# A minibinder on the exposed strand of a bacterial glutaminase

The surface covered by this binder was an exposed, glycine-rich strand of a bacterial glutaminase, flanked by two helices. One helix offered mostly small, nonpolar side chains, while the other mixed hydrophobic residues with arginines. The 64-residue binder laid its third strand along the target's, backbone to backbone, and set its own two helices against the arginine-bearing one.

Target sequence: MNATGLPFNSVMAVELNSERTMNPMVNAGAIATTSLAPGDTAEAKWRFIQEGLARFAGRTLELDSEIYESEAATNLRNRGIAKLLEGYGCMYFDALQATDVYTKQCSLKLNACDLAVMGATLADGGVNPLTKERVVSGEVAKRVLATLATAGLYERSGDWLFEVGLPGKSGVGGGIVTVSPGKGGLGVFSPPLDEAGDSVRGQRVTKYLSERLGLNLFASQPE

Starting binder: GRRRPRVMLVLEPGTLELIVLEDDEDDEEVEQLKEILEEMKEDEEILELLKDGVEVVFFSLRRN

Predicted starting complex, target first:
């Protein structure tokens, strides 16, 4: 699971009626949500997703062909998850094609600035701060932020809110998007670390900035 | 209300910058961010965390 696709999977889950999908913050939910994307073909679904992510970033996004090919060659686990979901009636498109679309989504070239702008779009009620375009409704943006706050860091989501005090989403690739509602978006990219763990530095930087910039939602100050 | 600038705080190995996209020269919040950035340049904790290719961007909305 990568940081690049997860904010948009939350948007699709909210817009496409999340009764039909699992939690989009985990691989199984993200794959099932991808299968719901508009389009009768894998390519149409991919274009919808690529365009949606581009609207959140405020720029055209390109597929990293080298990363895509590497991930597609090694995504047996995700293909297995998709087939299991198909067996339970939780897939809405061919399981292997949906997995490939999800793999492409996770292989888009994004940097820390793109993540920050995507976060700022959610922080500004669904309006992209670079293009001034409304990407999603304010209602969708609110629901997405709640999903990020409760599930965006997997089993660590509660600890994240305690330490950072902001909705956020992390991925295996070292990207973290954190949203300060009404104030801005924070994007962090940390290159892969050794096999010992996650991108702990990215999480620590996020905590540091939340404190230093006064972004914590629970740090109330009366007027 | 007062008009507020939109800024990006960009942190990467060896470089800590504040980029001002819309400027009100008298904006106290921009000056506070500049001060915070200068303090971060001497803060060993954050500098150590930014090593090895960590990139950070904060895109501030800062609206009235």
């Amino acid at each position: 699971m990568n940081a690049t696709g997860l904010p948009f999977n939350s948007v699709m889950a909210v817009e496409l009626n999340s009764e039909r999908t699992m939690n989009p913050m985990v691989n199984a939910g993200a794959i099932a949500t991808t299968s719901l994307a508009p389009g009768d073909t894998a390519e149409a679904k991919w274009r919808f997703i690529q365009e949606g992510l581009a609207r959140f970033a405020g720029r055209t996004l390109e597929l990293d062909s080298e990363i895509y090919e590497s991930e597609a060659a090694t995504n047996l686990r995700n293909r297995g998850i998709a087939k299991l979901l198909e067996g339970y009636g939780c897939m809405y498109f061919d399981a292997l094609q949906a997995t490939d679309v999800y793999t492409k989504q996770c292989s888009l070239k994004l940097n820390a600035c793109d993540l920050a702008v995507m976060g700022a779009t959610l922080a500004d009620g669904g309006v992209n701060p670079l293009t001034k375009e409304r990407v999603v409704s304010g209602e969708v943006a609110k629901r997405v932020l709640a999903t990020l706050a409760t599930a965006g860091l997997y089993e660590r989501s509660g600890d994240w809110l305690f330490e950072v005090g902001l909705p956020g989403k992390s991925g295996v690739g070292g990207g973290i998007v954190t949203v300060s509602p009404g104030k801005g978006g924070l994007g962090v990219f940390s290159p892969p670390l050794d096999e010992a763990g996650d991108s702990v530095r990215g999480q620590r930087v996020t905590k540091y900035l939340s404190e230093r910039l006064g972004l914590n939602l629970f740090a109330s100050q009366p007027e | 209300g007062r008009r507020r600038p939109r800024v990006m705080l960009v942190l990467e190995p060896g470089t800590l910058e504040l980029i001002v996209l819309e400027d009100d020269e008298d904006d106290e919040e921009v000056e506070q961010l500049k001060e915070i950035l200068e303090e971060m340049k001497e803060d060993e904790e954050i500098l150590e965390l930014l090593k090895d290719g960590v990139e950070v961007v904060f895109f501030s909305l800062r609206r009235n």

All the structures and binding outcomes here came from computation, and none from measurement. A script chose the mutations, and each candidate was built from and compared with the reference, the best design up to that point. Residues numbered above 100 belong to the target, and the rest to the binder.

## Around Arg201 and the paired strands

The first candidate, Glu48Met/Lys51Leu, replaced two charged binder residues that only grazed the target's Arg201. It was predicted to bind more weakly. Neither new side chain found a steady partner, and the binder's Glu45 slipped off Tyr208. Hydrophobic groups probably had little to offer at this exposed rim.

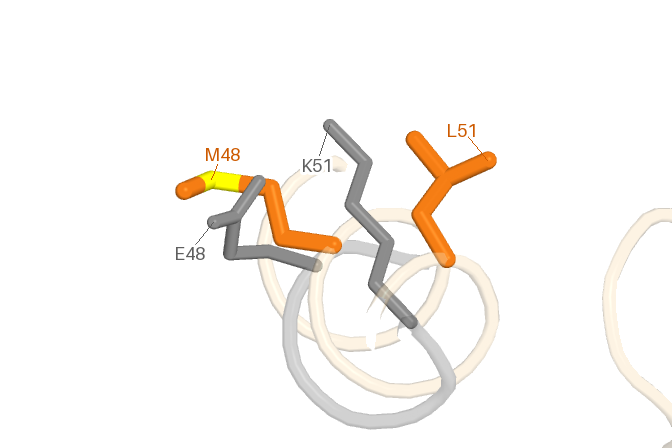
Glu48Met/Lys51Leu, with old side chains in gray and new ones in orange; target residues, blue in the close-ups, are too distant to appear here. Dashes in these pictures mark polar contacts in a single prediction; only those that persist from model to model count as bonds in the text.

Met40Gln/Lys51Asn/Asp52Lys/Val57Lys came next. Met40 had rested on Tyr208 and Leu209, Lys51 had brushed Arg201, and Asp52 had formed a salt bridge with that arginine. Val57 had sat against Ala112, Cys113 and Ala116. The set was predicted to diminish binding sharply, and no reliable complex emerged. A lysine facing an arginine and another in a nonpolar patch were both plausible causes.

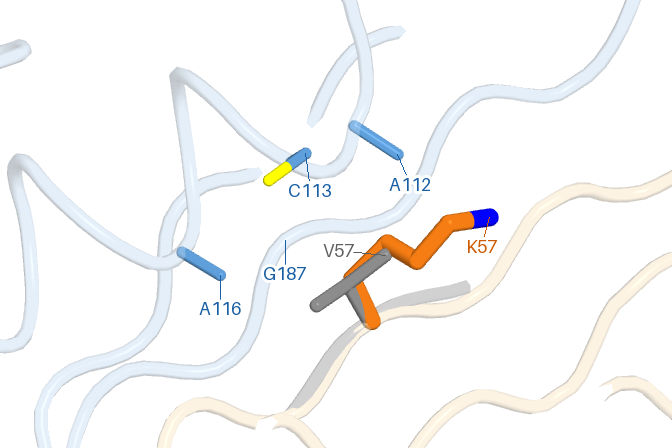
Val57Lys beside the target's Ala112, Cys113, Ala116 and Gly187.

In Leu33Ile/Asp43Arg/Asp52Glu/Leu61Phe, the outgoing Leu33 had skimmed Leu213, Asp43 had hydrogen-bonded to Tyr208, and Asp52 had paired with Arg201. Leu61 had lain among Ala123, Asp124, Pro129, Lys183 and Gly184. The mutations were expected to reduce affinity. Glu52 kept the salt bridge, and Phe61 traded Pro129 for Ala120 and Gly182. Arg43 lost the hydrogen bond, although Glu39 picked one up with Tyr208. Packing also thinned at Val205 and Leu209, which may have outweighed the gains.

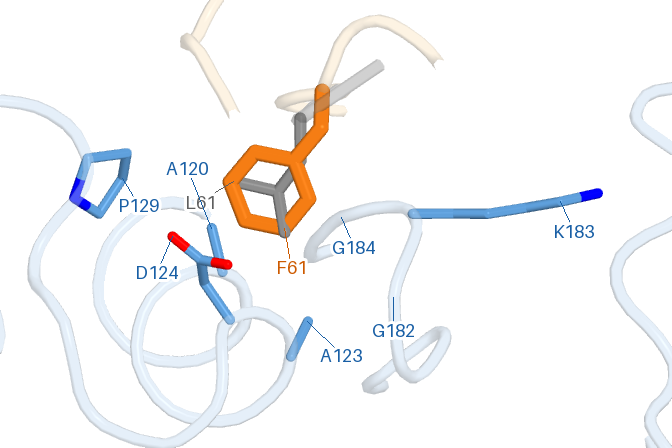
Leu61Phe with the target's Ala120, Ala123, Asp124, Pro129 and Gly182 to Gly184.

Leu9Val/Phe58Asn changed a leucine in light contact with Leu209 and Leu213, and a ring that spread across Gly184, Gly185, Leu186, Leu213 and Leu215. Weaker binding was predicted. Val9 fell out of reach, and Asn58 made only glancing contacts. Glycines leave a strand's backbone uncovered, and a small amide probably could not cover that floor as a flat ring had.

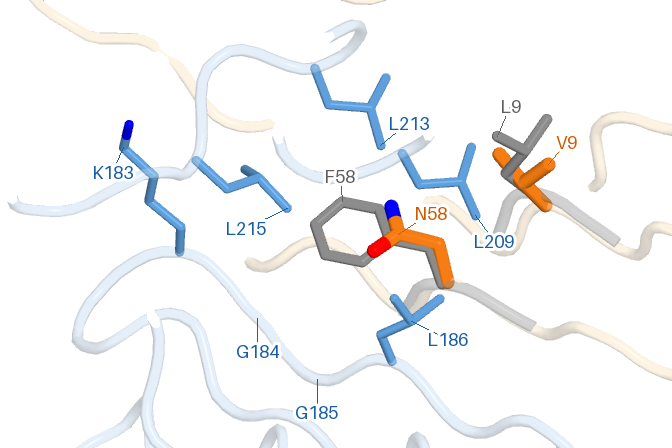
Phe58Asn and Leu9Val near the target's Lys183 to Leu186, Leu209, Leu213 and Leu215.

Ile46Tyr/Glu48Tyr/Lys51Trp/Val57Trp introduced aromatic rings. Ile46 had nestled against Val205 and Tyr208, Glu48 and Lys51 had been at the fringe of Arg201, and Val57 had faced Ala112, Cys113 and Ala116. This candidate was predicted to bind far more weakly and could not be placed on the target with confidence. Crowding at 46 or 57 was a reasonable, though untested, explanation.

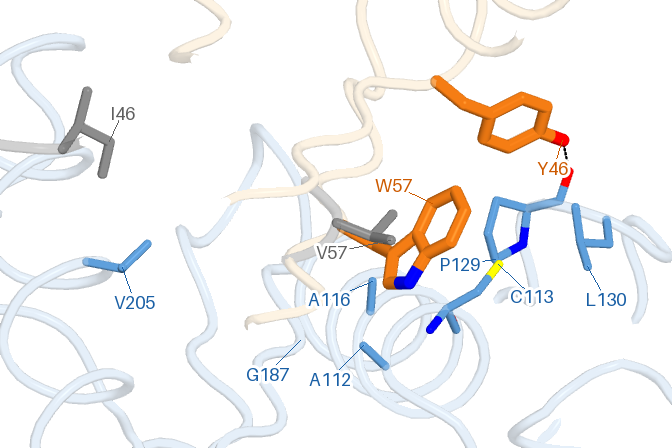
Val57Trp and Ile46Tyr with target residues including Ala112, Cys113, Ala116 and Val205.

## The helices flanking the strand

Ile36Phe/Val57Met/Phe59Tyr/Leu61Met touched both sides of the site. Ile36 had leaned on Arg212 and Leu213. Val57 and Leu61 had met opposite ends of the other flanking helix, and between them Phe59 had covered Ala116, Val117, Ala120, Pro129 and Leu130. The combination was predicted to diminish binding. Tyr59 kept the same neighbors and Phe36 reached Tyr208 and Leu209, but Met57 lost Ala116. The binder's Met40, Asp43 and Glu45 also gave up packing, so the ring at 36 may have displaced contacts as it made its own.

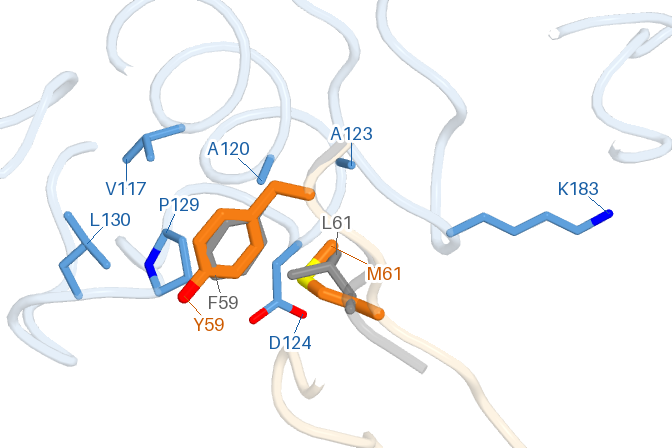
Phe59Tyr and Leu61Met among target residues including Val117, Ala120, Asp124, Pro129 and Lys183.

Ile36Tyr/Met40Leu/Val54Thr/Ser60Arg altered Ile36 on Arg212 and Leu213, Met40 on Tyr208 and Leu209, Val54 on Ser190 and Arg201, and Ser60 just beside Lys183 and Gly184. Affinity was expected to fall. Tyr36 and Arg60 added nothing new, while Thr54 left Arg201 and hydrogen-bonded to Ser190. Leu40 had no lasting contact with the target, suggesting that methionine's longer, flexible reach had been useful.

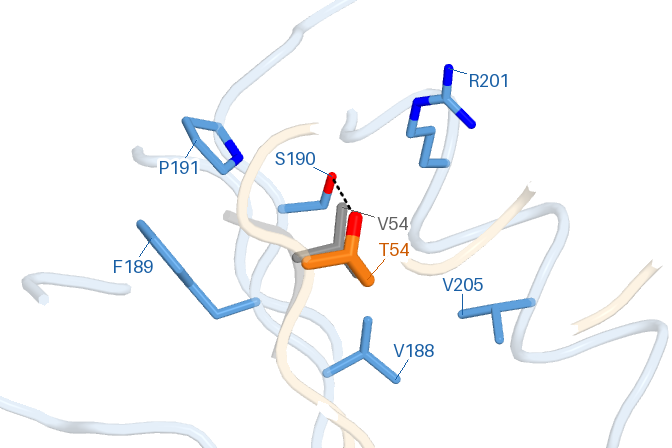
Val54Thr with the target's Val188 to Pro191, Arg201 and Val205.

Leu11Val/Leu49Glu/Val56Ile/Phe58Asn involved the hydrophobic middle of the interface. Leu11 had touched Leu209, Leu49 had lain along Arg201, Arg204 and Val205, Val56 had met Val188 and Val205, and Phe58 had covered the glycine floor. The prediction was for much weaker binding, with no dependable arrangement of the two proteins. Glutamate might seem a match for arginines, but their stems are nonpolar, and polar groups at both 49 and 58 probably removed too much hydrophobic surface.

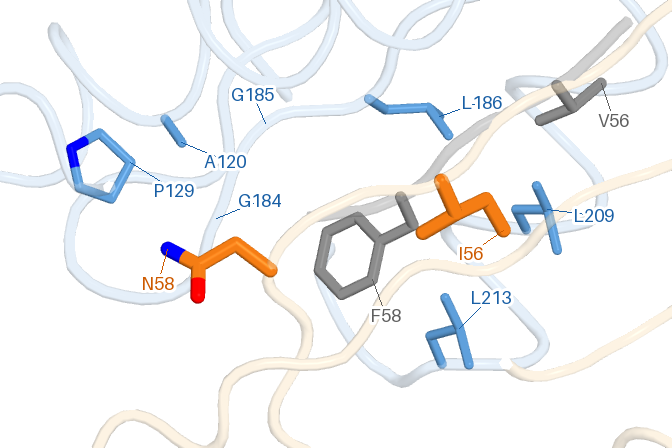
Phe58Asn and Val56Ile, overlaid on the reference's pose, near the target's Gly184 to Leu186, Leu209 and Leu213.

With Val56Ile/Phe59Trp/Leu61Met/Arg63Lys, the changes fell on Val56 against Val188 and Val205, Phe59 in its patch around Ala120, Leu61 beside Asp124 and Lys183, and Arg63, which had no steady partner. The candidate was predicted to bind more weakly. Ile56 gained Leu209, Trp59 retained the old ring's contacts, Met61 exchanged Pro129 for Gly182, and Lys63 stayed free. Apart from Glu45 leaving Tyr208, the contacts offered little explanation.

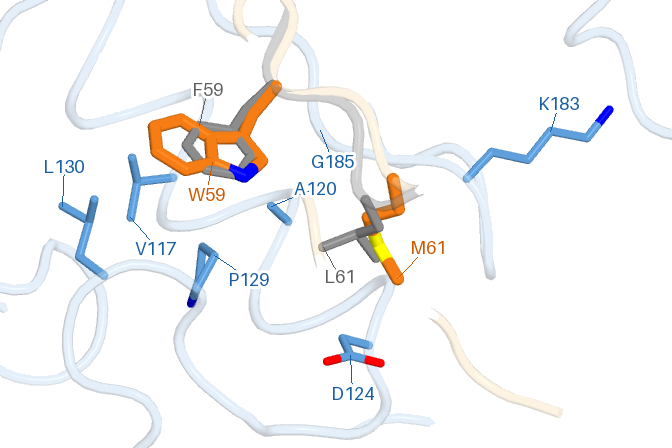
Phe59Trp and Leu61Met with target residues including Val117, Ala120, Asp124, Leu130 and Lys183.

Leu11Phe/Ile46Leu/Leu49Tyr/Val56Met reshaped the side chains facing the arginine-bearing helix. Leu11 had contacted Leu209, while Ile46, Leu49 and Val56 had converged on Val205. These mutations were expected to reduce affinity. Met56 extended to Leu186 and Leu209, but Leu46 and Tyr49 both let go of Val205, and Phe11 scarcely reached Leu209. Shape apparently mattered here as well as hydrophobicity.

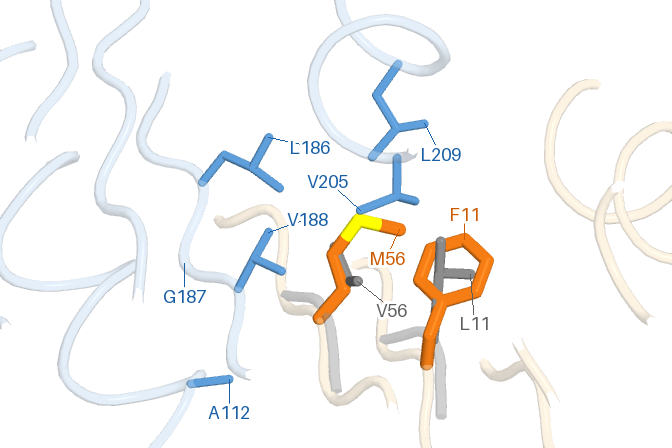
Val56Met and Leu11Phe beside the target's Ala112, Leu186 to Val188, Val205 and Leu209.

## The glycine floor and Arg212

Glu39Tyr/Leu49Lys/Phe58Val/Arg62His replaced Glu39, the salt-bridge partner of Arg212, along with Leu49 on Arg201, Arg204 and Val205, Phe58 over the glycines, and the unengaged Arg62. A steep drop in binding was predicted, and the complex had no trustworthy structure. Losing an ion pair, setting lysine among arginines and removing the ring could each have contributed.

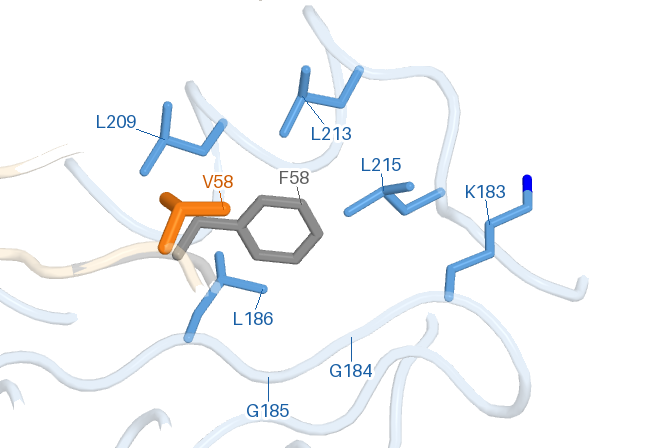
Phe58Val over the target's Lys183 to Leu186, Leu209, Leu213 and Leu215.

Lys51Glu/Phe58His paired a charge reversal at the fringe of Arg201 with a substitution of the ring that covered Gly184 to Leu186, Leu213 and Leu215. Binding was predicted to stay about the same, and the reference stood. Glu51 had no steady contact, and His58 held on to Leu186 and Leu213. Unlike asparagine or valine, histidine is a flat aromatic ring, which may have been enough despite its smaller footprint.

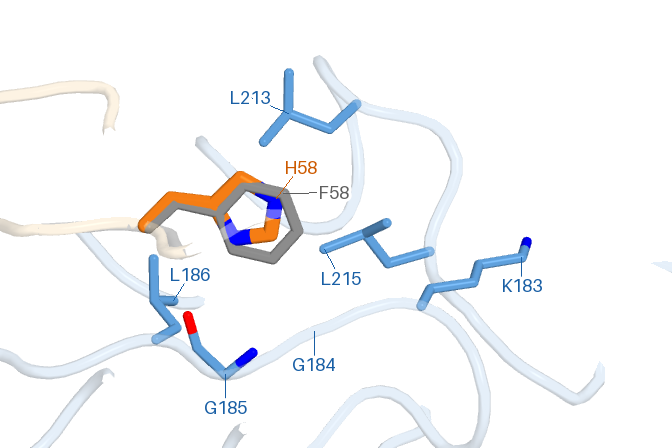
Phe58His with the target's Lys183 to Leu186, Leu213 and Leu215.

Glu39Asp/Arg63Ala shortened both the acid paired with Arg212 and a tail residue without a regular partner. The expected affinity was essentially unchanged, so neither mutation was kept. Asp39 still made the salt bridge and Ala63 remained free. The long, flexible target arginine could presumably accommodate either acid.

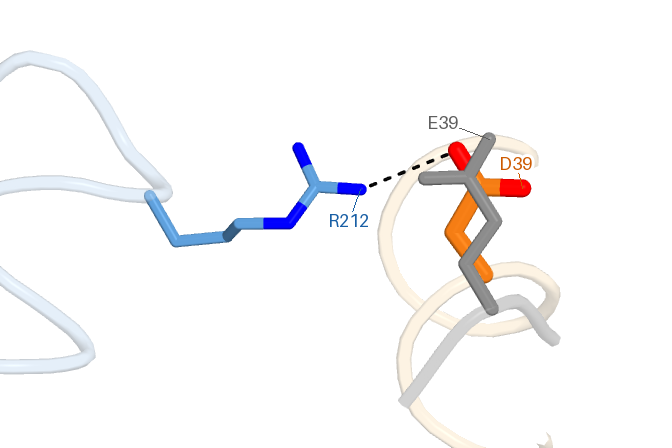
Glu39Asp and the target's Arg212.

## Along the pairing strand and its ends

Val54Asn/Val57Ala/Phe58Ile/Phe59Met rewrote much of the pairing segment. Val54 had touched Ser190 and Arg201, Val57 and Phe59 had shared Ala116 on one face of the strand, and Phe58 had covered the glycines on the other. Binding was predicted to be greatly diminished. The backbone hydrogen bonds at 57 and 59 survived, but Asn54 lost Arg201, Ala57 lost Ala116, Met59 lost Leu130, and Ile58 packed only against Leu209. Even with a new salt bridge from Glu45 to Arg204, strand pairing seemed insufficient without the side-chain packing.

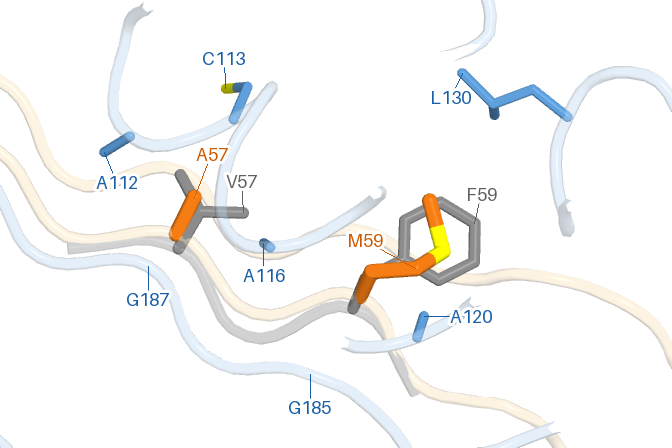
Phe59Met and Val57Ala with target residues including Ala112, Cys113, Ala116, Ala120 and Leu130.

Leu61Val/Arg62Gln changed Leu61, which had contacted Ala123, Asp124, Pro129, Lys183 and Gly184, and its unengaged neighbor Arg62. The pair was predicted to boost binding and became the reference. Val61 kept the backbone hydrogen bond to Lys183 and settled against Ala120, Asp124, Gly182 and Lys183, while Gln62 brushed Asp124. The binder's Glu22 gained a salt bridge with Lys132. A compact, strand-favoring valine may have fitted better than phenylalanine or methionine had, though the two mutations were never separated.

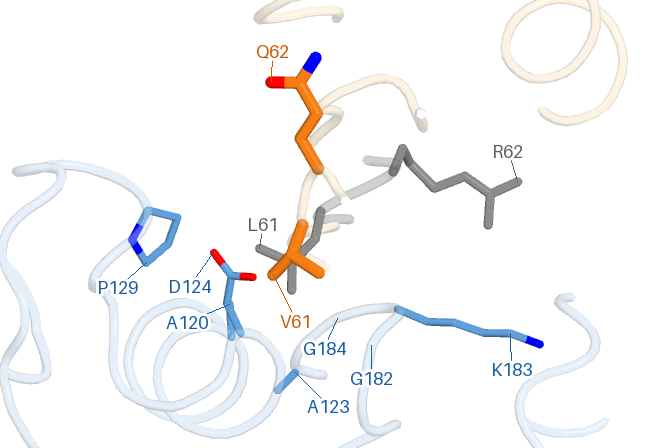
Leu61Val/Arg62Gln among the target's Ala120, Ala123, Asp124, Pro129 and Gly182 to Gly184.

On that new background came Ile46Ala/Asp52Ser/Phe59Leu/Arg63Gln. Ile46 had touched Val205 and Tyr208, Asp52 had paired with Arg201, Phe59 had filled the patch around Ala120, and Arg63 had lightly met Gly182. This version was predicted to bind more weakly. Leu59 preserved the ring's contacts, and Gln63 hydrogen-bonded to the backbone of Gly182. However, Ala46 no longer reached Val205 and Ser52 could not form the salt bridge, which were the likelier costs.

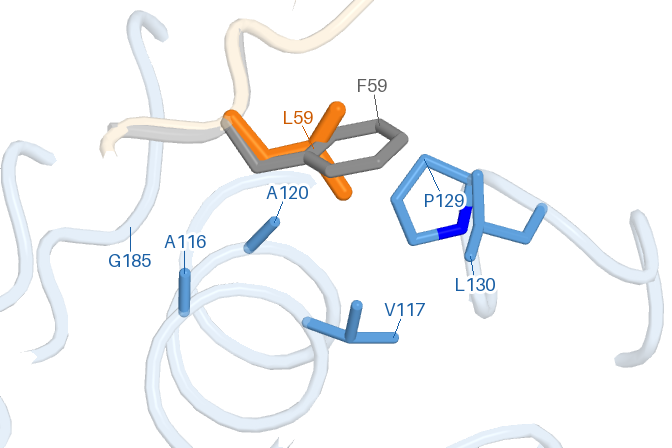
Phe59Leu with the target's Ala116, Val117, Ala120, Pro129, Leu130 and Gly185.

Glu44Pro/Val54Thr/Glu55Arg/Val56Ala was built on the same reference. Glu44 had made no steady contact, Val54 had touched Ser190 and Arg201, Glu55 had shared a backbone hydrogen bond with Phe189, and Val56 had rested on Val188 and Val205. The set was expected to enhance affinity, and all of it was carried forward. Thr54 hydrogen-bonded to Ser190 while keeping Arg201, and Arg55 added packing on Phe189. Ala56 made only light contacts, and Pro44, though away from the target, may have steadied the start of its helix. Because Val54Thr had also appeared in a candidate predicted to bind more weakly, its hydrogen bond could not simply take the credit.

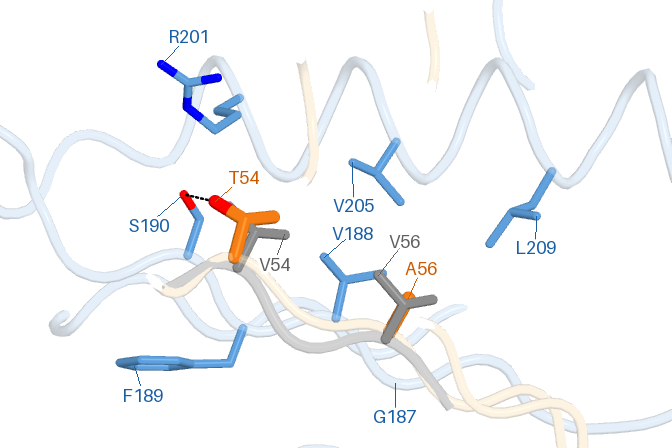
Val54Thr and Val56Ala beside the target's Gly187 to Ser190, Arg201, Val205 and Leu209.

Glu22Tyr/Leu49Lys/Phe58Leu/Arg63Leu replaced Glu22 in its salt bridge with Lys132, Leu49 on Arg204 and Val205, Phe58 on the glycine floor, and Arg63 against Gly182. Far weaker binding was predicted. Tyr22 only grazed Lys132, Leu63 left Gly182, and Leu58 retained just Leu186. Lys49 still packed on the helix but brought positive charge beside Arg204. The lost ring and the less favorable charges probably acted together.

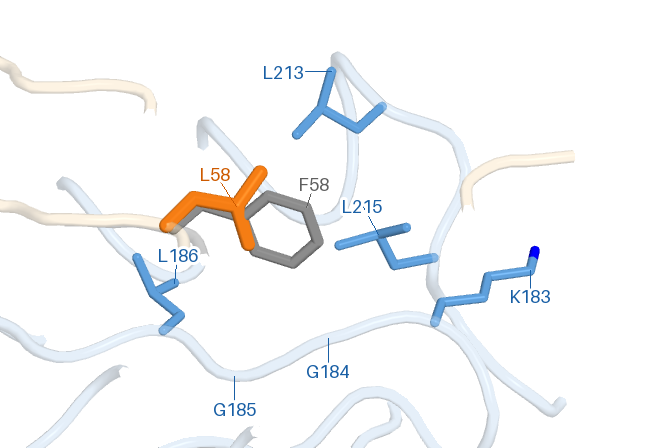
Phe58Leu over the target's Lys183 to Leu186, Leu213 and Leu215.

## The interface as a whole

The best design overall carried Glu44Pro/Val54Thr/Glu55Arg/Val56Ala/Leu61Val/Arg62Gln. It was predicted to bind more tightly than the starting binder, with a confidently modelled interface.

Final binder: GRRRPRVMLVLEPGTLELIVLEDDEDDEEVEQLKEILEEMKEDPEILELLKDGTRAVFFSVQRN

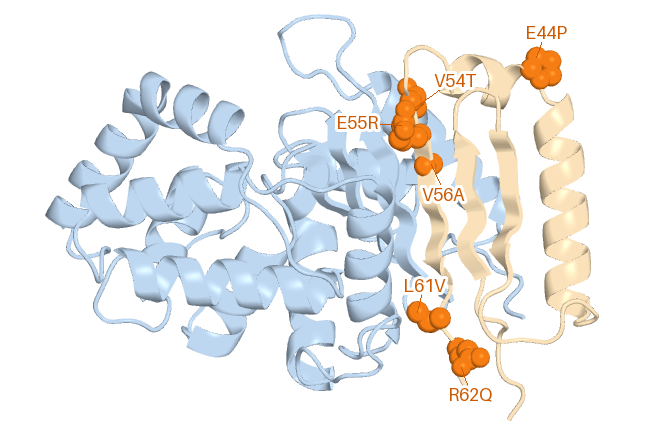
The final complex, with the target in pale blue, the binder in pale orange and the side chains that differ from the start as orange spheres.

The predictions favored a binder strand whose positions 55, 57, 59 and 61 paired with the backbone of the target's Phe189, Gly187, Gly185 and Lys183. Along it, they favored valine at 57, phenylalanine at 59, a compact valine at 61, and a flat ring at 58, where histidine was the only replacement tolerated. Threonine, arginine and alanine at 54 to 56 were favored as a group with Pro44.

Against the target's arginine-bearing helix, the preferred arrangement was Met40, Ile46 and Leu49 packed around Val205, Tyr208 and Leu209, with Asp43 hydrogen-bonded to Tyr208. Binder acids at 22, 39 and 52 met Lys132, Arg212 and Arg201, and either acid served at 39.

Since every candidate combined mutations, the warnings rested on patterns. The predictions argued against charge at 49 or 57, a nonaromatic residue at 58, extra bulk at 36, 46, 56, 57 or 61, and hydrophobic side chains on the exposed rim at 48 and 51.